The target is a YdhG-like domain-containing protein from Bacteroidota.

Target sequence: MDGLALFNSYLNKQQDSFKPCLIALRNLVLSIAPYAEETFSYQVHCFKHHYMLVGIGVTKDFCSLYTMSPKLVKSMKDELKGCKVSGTTIHFSPADALPEPLITKIILERIRQNELLAATRKK

Starting nanobody, numbered sequentially along the chain: QVQLVESGGGLAKPGGSLRLSCVATGTSSRIPLMGWYRQAPGKDRELVAEIFETGDALYADSVKGRFTISRDDAKNAVYLQMSDLKSEDTAVYYCNIEIVYDRRDGPDVYDYWGQGTRVTVSS

Backbone model:
């Protein structure tokens, strides 16, 4: 199943108020990582690059970015002060514009982490 | 409750070998990442090696070719075989694991640390 069809399947289950934010999040991830494979995992829409990269979805009243990296969240503590963070998940109001520079930095760091590990493959 | 039990530290001479072990108890959840960090007196904690659930492993430059990380998923264990030990390897070594929790509203990842095991390399 192609990534857009998979995303639309997830999107169509969500309340209309969350749809623009989810679309904006997906577009941002793919603008940075156009090669990323899309999958449905952990009951949310996820992206893979060598390994799981990030997920996006709806968490209660928020449009959420699932970073899945406790080390990333700790290293970016100061930059995340203005965000609502739960564990490794960053929450955005669906009514607000996404902080694109911050999200870009998060995705680039996740890419760096995955690529460092993948570069150790022998073959 | 997740607990990490470390063993295998101690005193070694330069050129010697030690094998560190760490066993995670109190979880049946997926553990994608296991690793070893170390902290020498007066220095920041640094990555020594980490191993992903695929078997892919990343090493600090200072230990490449001398240390080997491995994991045994049946025992929830991670090992560090240290060879050709140098005085610079003297530190407290900490086991680290990341556990993924598949929650109703998406995934979260939590890291856990052992209490540390001392390695001393002296002539």
């Amino acid at each position: 199943m192609d990534g857009l069809a998979l995303f639309n399947s997830y999107l169509n289950k969500q309340q209309d108020s969350f749809k623009p934010c989810l679309i904006a999040l997906r577009n941002l991830v793919l603008s940075i990582a156009p090669y990323a494979e899309e999958t449905f995992s952990y009951q949310v829409h996820c992206f893979k690059h060598h390994y799981m990269l990030v997920g996006i979805g709806v968490t209660k009243d928020f449009c959420s970015l699932y970073t899945m990296s406790p080390k990333l969240v700790k290293s970016m503590k100061d930059e995340l002060k203005g965000c609502k963070v739960s564990g490794t998940t960053i929450h955005f109001s669906p009514a607000d514009a996404l902080p694109e520079p911050l999200i870009t930095k998060i995705i680039l760091e996740r890419i760096r982490q995955n690529e460092l590990l993948a570069a150790t493959r022998k073959k | 409750q997740v607990q990490l039990v470390e063993s295998g530290g101690g005193l070694a001479k330069p050129g010697g070998s030690l094998r560190l072990s760490c066993v995670a108890t109190g979880t049946s959840s997926r553990i994608p990442l296991m690793g070893w960090y170390r902290q020498a007196p007066g220095k920041d904690r640094e990555l020594v090696a980490e191993i992903f659930e695929t078997g892919d492993a990343l090493y600090a430059d200072s230990v490449k070719g001398r240390f080997t990380i491995s994991r045994d998923d049946a025992k929830n264990a991670v090992y560090l075989q240290m060879s050709d030990l140098k005085s610079e390897d003297t530190a407290v070594y900490y086991c680290n694991i990341e556990i993924v929790y598949d929650r109703r509203d998406g995934p979260d990842v939590y890291d856990y640390w052992g209490q540390g095991t001392r390695v001393t390399v002296s002539s």

All structures and binding changes here come from a computational model assessing predicted interfaces, not from measurement.

## Step 1: T54->V

Might the binder's T54->V variant be expected to bind the target more poorly?

Result: Yes, far poorer binding is expected, so the starting sequence remains the working design. Valine replaces a hydroxyl with a methyl in CDR2, and either residue only grazes target Y51. Binder L58 loses its packing against target T120, but the contacts do not explain so large a drop.

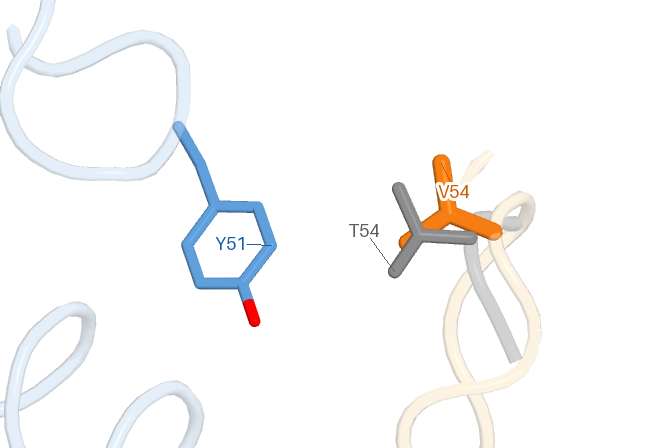
T54->V near target Y51, with the old side chain gray, the new one orange and the target blue. Each close-up shows one of several predicted models, with close polar atoms joined by dashes; the text goes by what most predictions agree on, which may be fewer bonds.

## Step 2: L58->M + D111->G

How does L58->M + D111->G affect recognition of the target?

Result: Predicted recognition suffers greatly, and the pair is dropped. In CDR2, L58 rests against target T120, while D111 in CDR3 packs against target P70 and forms a salt bridge with K74. The variant has no reliable pose. Glycine cannot keep that bridge, though either change could be responsible.

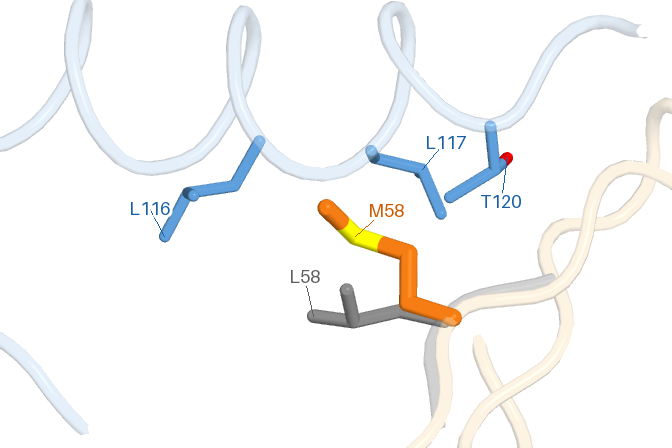
L58->M laid onto the earlier pose, near target L116, L117 and T120.

## Step 3: D56->W + A57->L

Does D56->W + A57->L make this a weaker binder?

Result: Yes, much weaker in the prediction, and neither change is kept. In CDR2, D56 hydrogen-bonds to target Y51, touches L117 and pairs with R121. The backbone of binder A57 bonds to target T120. The variant cannot be placed confidently, plausibly because of the lost charge or the added bulk at either position.

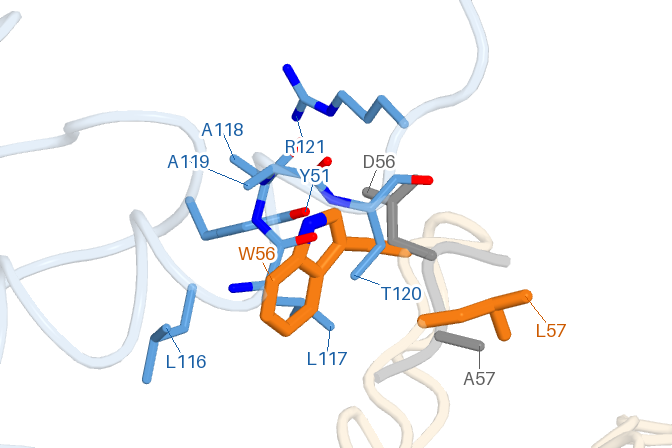
D56->W + A57->L laid onto the earlier pose, near target Y51, L117, T120 and R121.

## Step 4: G106->S

Might G106->S be expected to give poorer binding?

Result: Yes, it should bind far more poorly, so glycine stays. This CDR3 residue lightly brushes target Y42, V44 and Y66, and with serine the binding geometry becomes uncertain. The loop may need glycine's backbone freedom, or may lack room for a side chain.

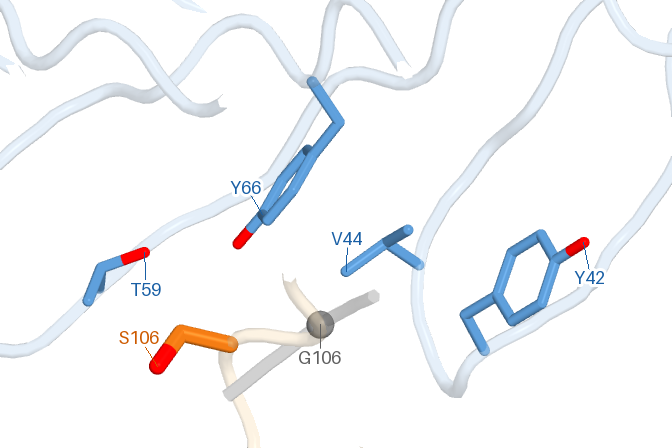
G106->S near target Y42, V44, T59 and Y66.

## Step 5: E98->S + V100->I

What does E98->S + V100->I do to recognition?

Result: Modelled recognition falls sharply, and the working design stands. In CDR3, E98 lies against target P70 and forms a salt bridge with K71, while binder V100 meets target Y42. No dependable pose emerges for the variant. Losing the charge pair is a plausible cause, but isoleucine's effect cannot be separated from it.

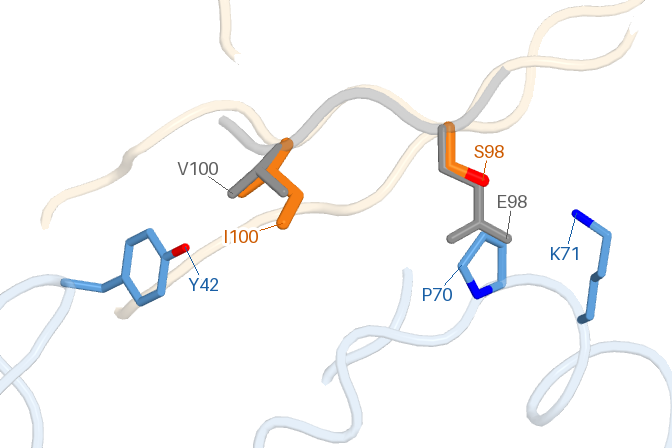
E98->S + V100->I laid onto the earlier pose, near target Y42, P70 and K71.

## Step 6: L58->Y

Is the binder weaker with L58->Y?

Result: Yes, it is predicted to be far weaker, so leucine stays. Leucine sits against T120 on a target helix, whereas the tyrosine variant finds no convincing placement. A larger, rigid ring may fit poorly against this helix.

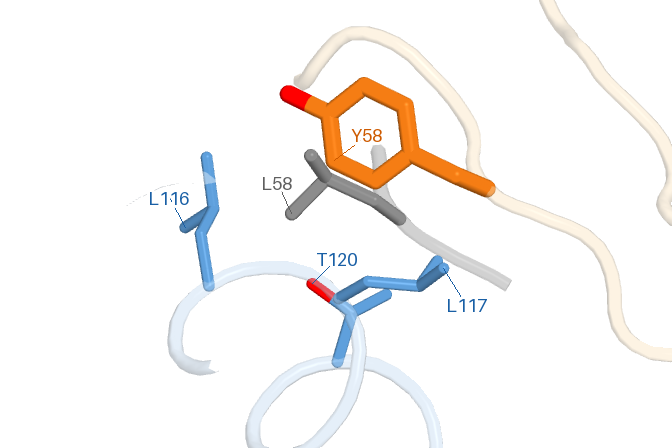
L58->Y near target L116, L117 and T120.

## Step 7: V100->L + R103->Y

Might the V100->L + R103->Y variant bind more poorly?

Result: No; it should bind better, and it becomes the working design. In CDR3, position 100 still packs against target Y42, and position 103 still only skims target Y42 and Q43. Binder D108 gains packing against target G87. Leucine's longer reach may suit the Y42 ring, or removing arginine may help, and this step cannot tell which.

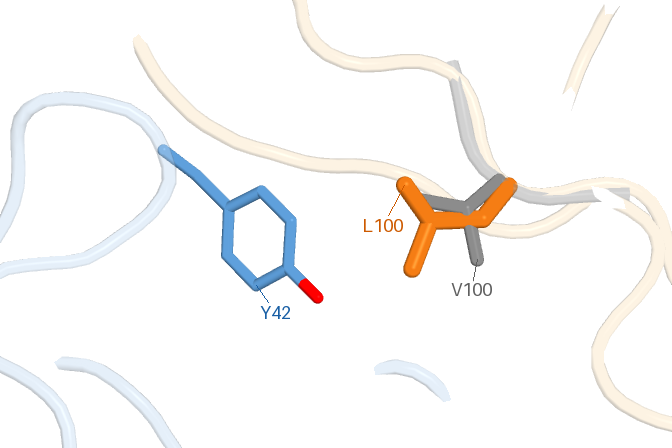
V100->L beside target Y42.

## Step 8: L58->I + P107->T

How well does the binder recognise the target after L58->I + P107->T?

Result: Recognition is computed to be far worse, and both changes are discarded. In the working design, L58 contacts target L116 and T120, and P107 in CDR3 nestles against target Y42, Y66 and M68. The variant's pose is unresolved. Threonine gives up a rigid, nonpolar ring suited to aromatic neighbours, and isoleucine branches closer to the backbone. Either could spoil the fit.

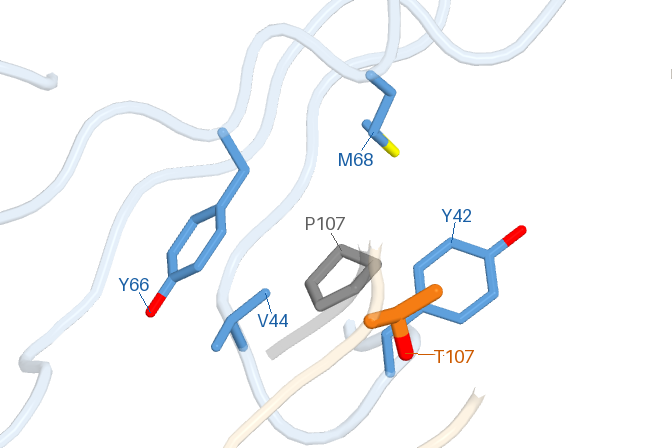
P107->T laid onto the earlier pose, near target Y42, V44, Y66 and M68.

## Step 9: Y103->T

Does Y103->T weaken the binder?

Result: Not weaker, just about equivalent in the model, and Y103 is retained. Tyrosine's glancing contact with target Y42 and Q43 gives way to no consistent contact, while the backbone of binder V109 regains a hydrogen bond to target T88. The ring seems dispensable, which suggests that step 7 owes more to gaining leucine or losing arginine.

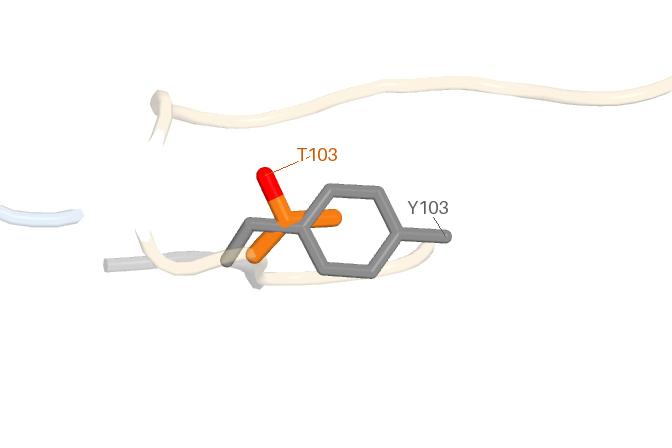
Y103->T, with no target residue close enough to draw.

## Step 10: L58->V + Y103->R

Should poorer binding be expected from L58->V + Y103->R?

Result: Yes, poorer binding is expected, and the pair is set aside. Valine keeps contact with target L116 but trades T120 for L117, which binder D56 no longer packs against. Arginine makes no lasting target contact, and binder V109 recovers its backbone bond to target T88. Valine's shorter reach or the restored positive charge could account for the decline.

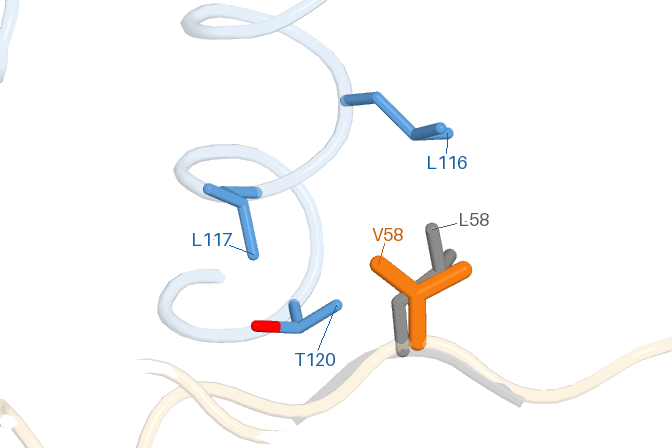
L58->V near target L116, L117 and T120.

## Step 11: R104->L + V109->L

What is the effect of R104->L + V109->L on recognition?

Result: Predicted recognition suffers badly, so neither CDR3 change is carried forward. R104 hardly reaches target Q43, whereas V109 packs against target M68 and P70. The variant has no trustworthy pose. Leucine may crowd a patch that suits valine, although replacing the charged R104 could also disturb the loop.

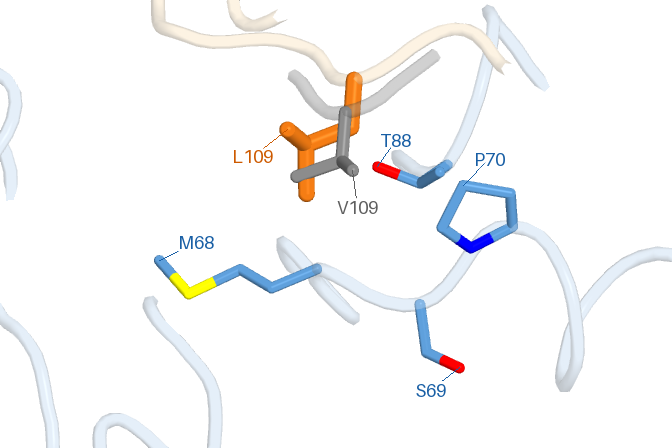
V109->L near target M68, S69, P70 and T88.

## Step 12: A57->N

Does A57->N make for a weaker binder?

Result: No, predicted binding is about the same, and alanine stays. Both residues hydrogen-bond to target T120 through the backbone, which probably explains why the side chain can vary. Elsewhere, binder D111 loses the salt bridge it makes with target K71 in the working design, at no evident net cost.

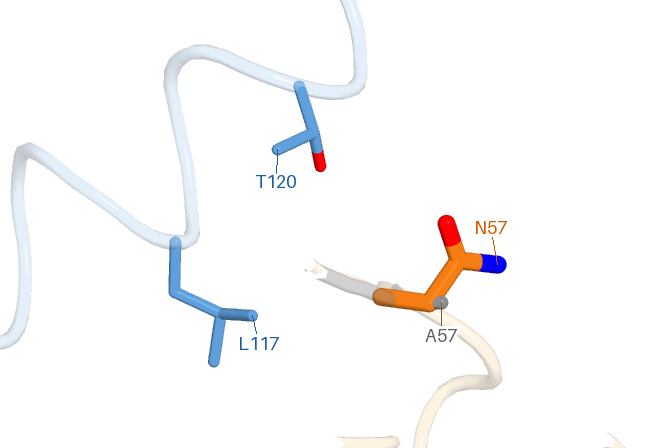
A57->N near target L117 and T120.

## Step 13: D56->E + P107->A

Might D56->E + P107->A lead to poorer binding?

Result: Yes, far poorer binding is expected, and the working design is unchanged. D56 bonds to target Y51 and lies against L117 and R121, while binder P107 meets target Y42, Y66 and M68. The variant cannot be positioned reliably. Glutamate keeps the charge but moves it outward, and alanine offers less surface and rigidity than proline. Either may matter.

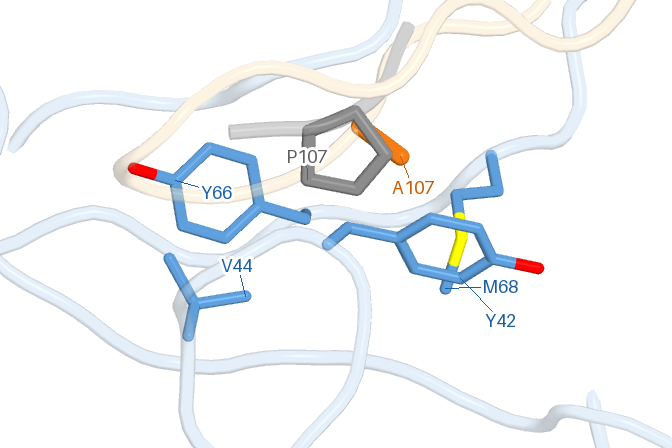
P107->A laid onto the earlier pose, near target Y42, V44, Y66 and M68.

## Step 14: F52->N

How does recognition respond to F52->N?

Result: Modelled recognition improves, and N52 joins the working design. Phenylalanine in CDR2 packs against target Y51 and L117, which asparagine only brushes, so the contacts alone do not explain the gain. Perhaps a smaller, polar residue lets the loop settle more comfortably.

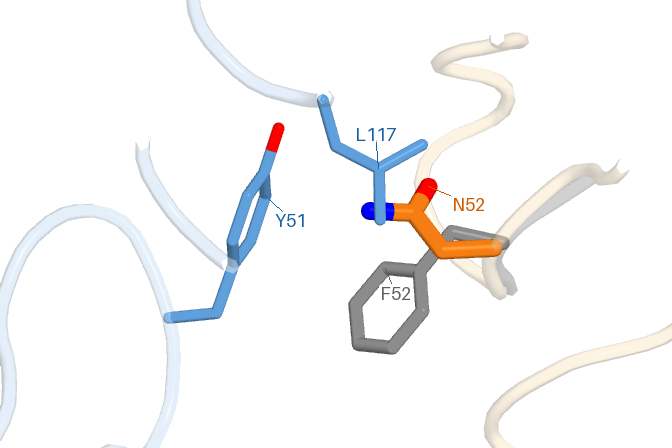
F52->N near target Y51 and L117.

## Step 15: R30->K + T54->V

Is the R30->K + T54->V variant a weaker binder?

Result: Not weaker, just similar in the prediction, and the pair is not adopted. Lysine in CDR1 preserves arginine's hydrogen bond to target Y42. Binder V54, N52 and D56 all gain packing against target Y51, and binder L58 against target L117. The contrast with step 1 suggests that valine's effect depends on its surroundings, possibly the nearby N52, though other positions differ too.

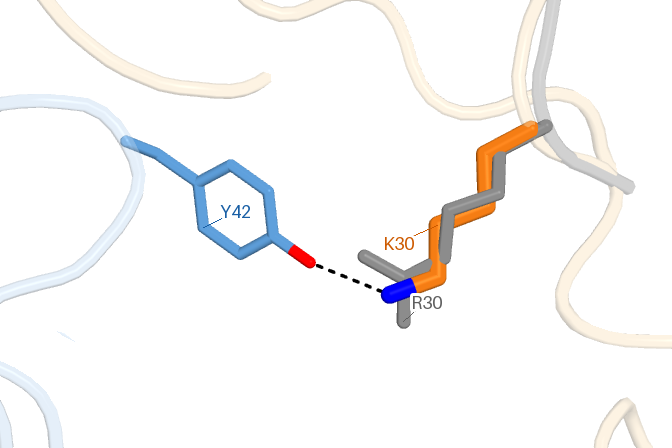
R30->K beside target Y42.

## The resulting design

The best design carries F52->N + V100->L + R103->Y. It has a confidently modelled interface and is predicted to bind far better than the start.

Final sequence: QVQLVESGGGLAKPGGSLRLSCVATGTSSRIPLMGWYRQAPGKDRELVAEINETGDALYADSVKGRFTISRDDAKNAVYLQMSDLKSEDTAVYYCNIEILYDYRDGPDVYDYWGQGTRVTVSS

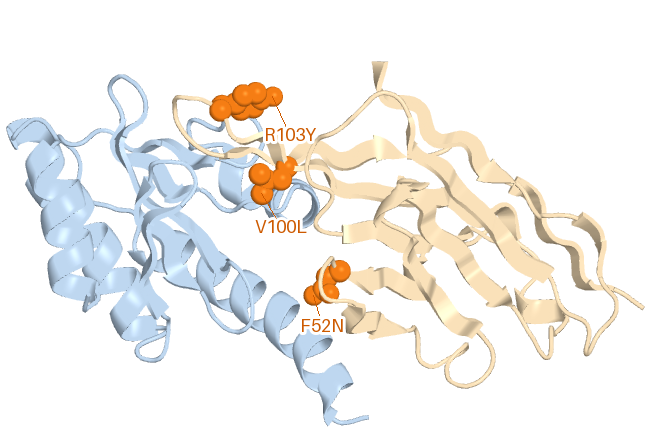
The final complex, with the target pale blue, the binder pale orange and side chains that differ from the start as orange spheres.

## What this target wants

The predictions favor a CDR3 that covers target Y42, Y66, M68 and P70 with nonpolar side chains: L100, P107 and V109, with glycine retained at 106. Polar contacts surround this patch. Binder E98 and D111 pair with target K71, which binder Y37 and N96 also meet, while binder D105 and D108 hydrogen-bond to target Y66 and T88, respectively.

In CDR2, they favor asparagine over phenylalanine at 52, and keeping aspartate at 56 to meet target Y51 and R121. Leucine is the safest choice at 58, although it is not among the final design's main contacts. Binder position 57 tolerates asparagine, position 103 tolerates threonine, and valine at 54 depends on context.

The clearest changes to avoid are G106->S and L58->Y. Replacing binder D56, E98, P107, V109 or D111 also accompanies large predicted losses, but always alongside a second change, so their individual importance remains an inference.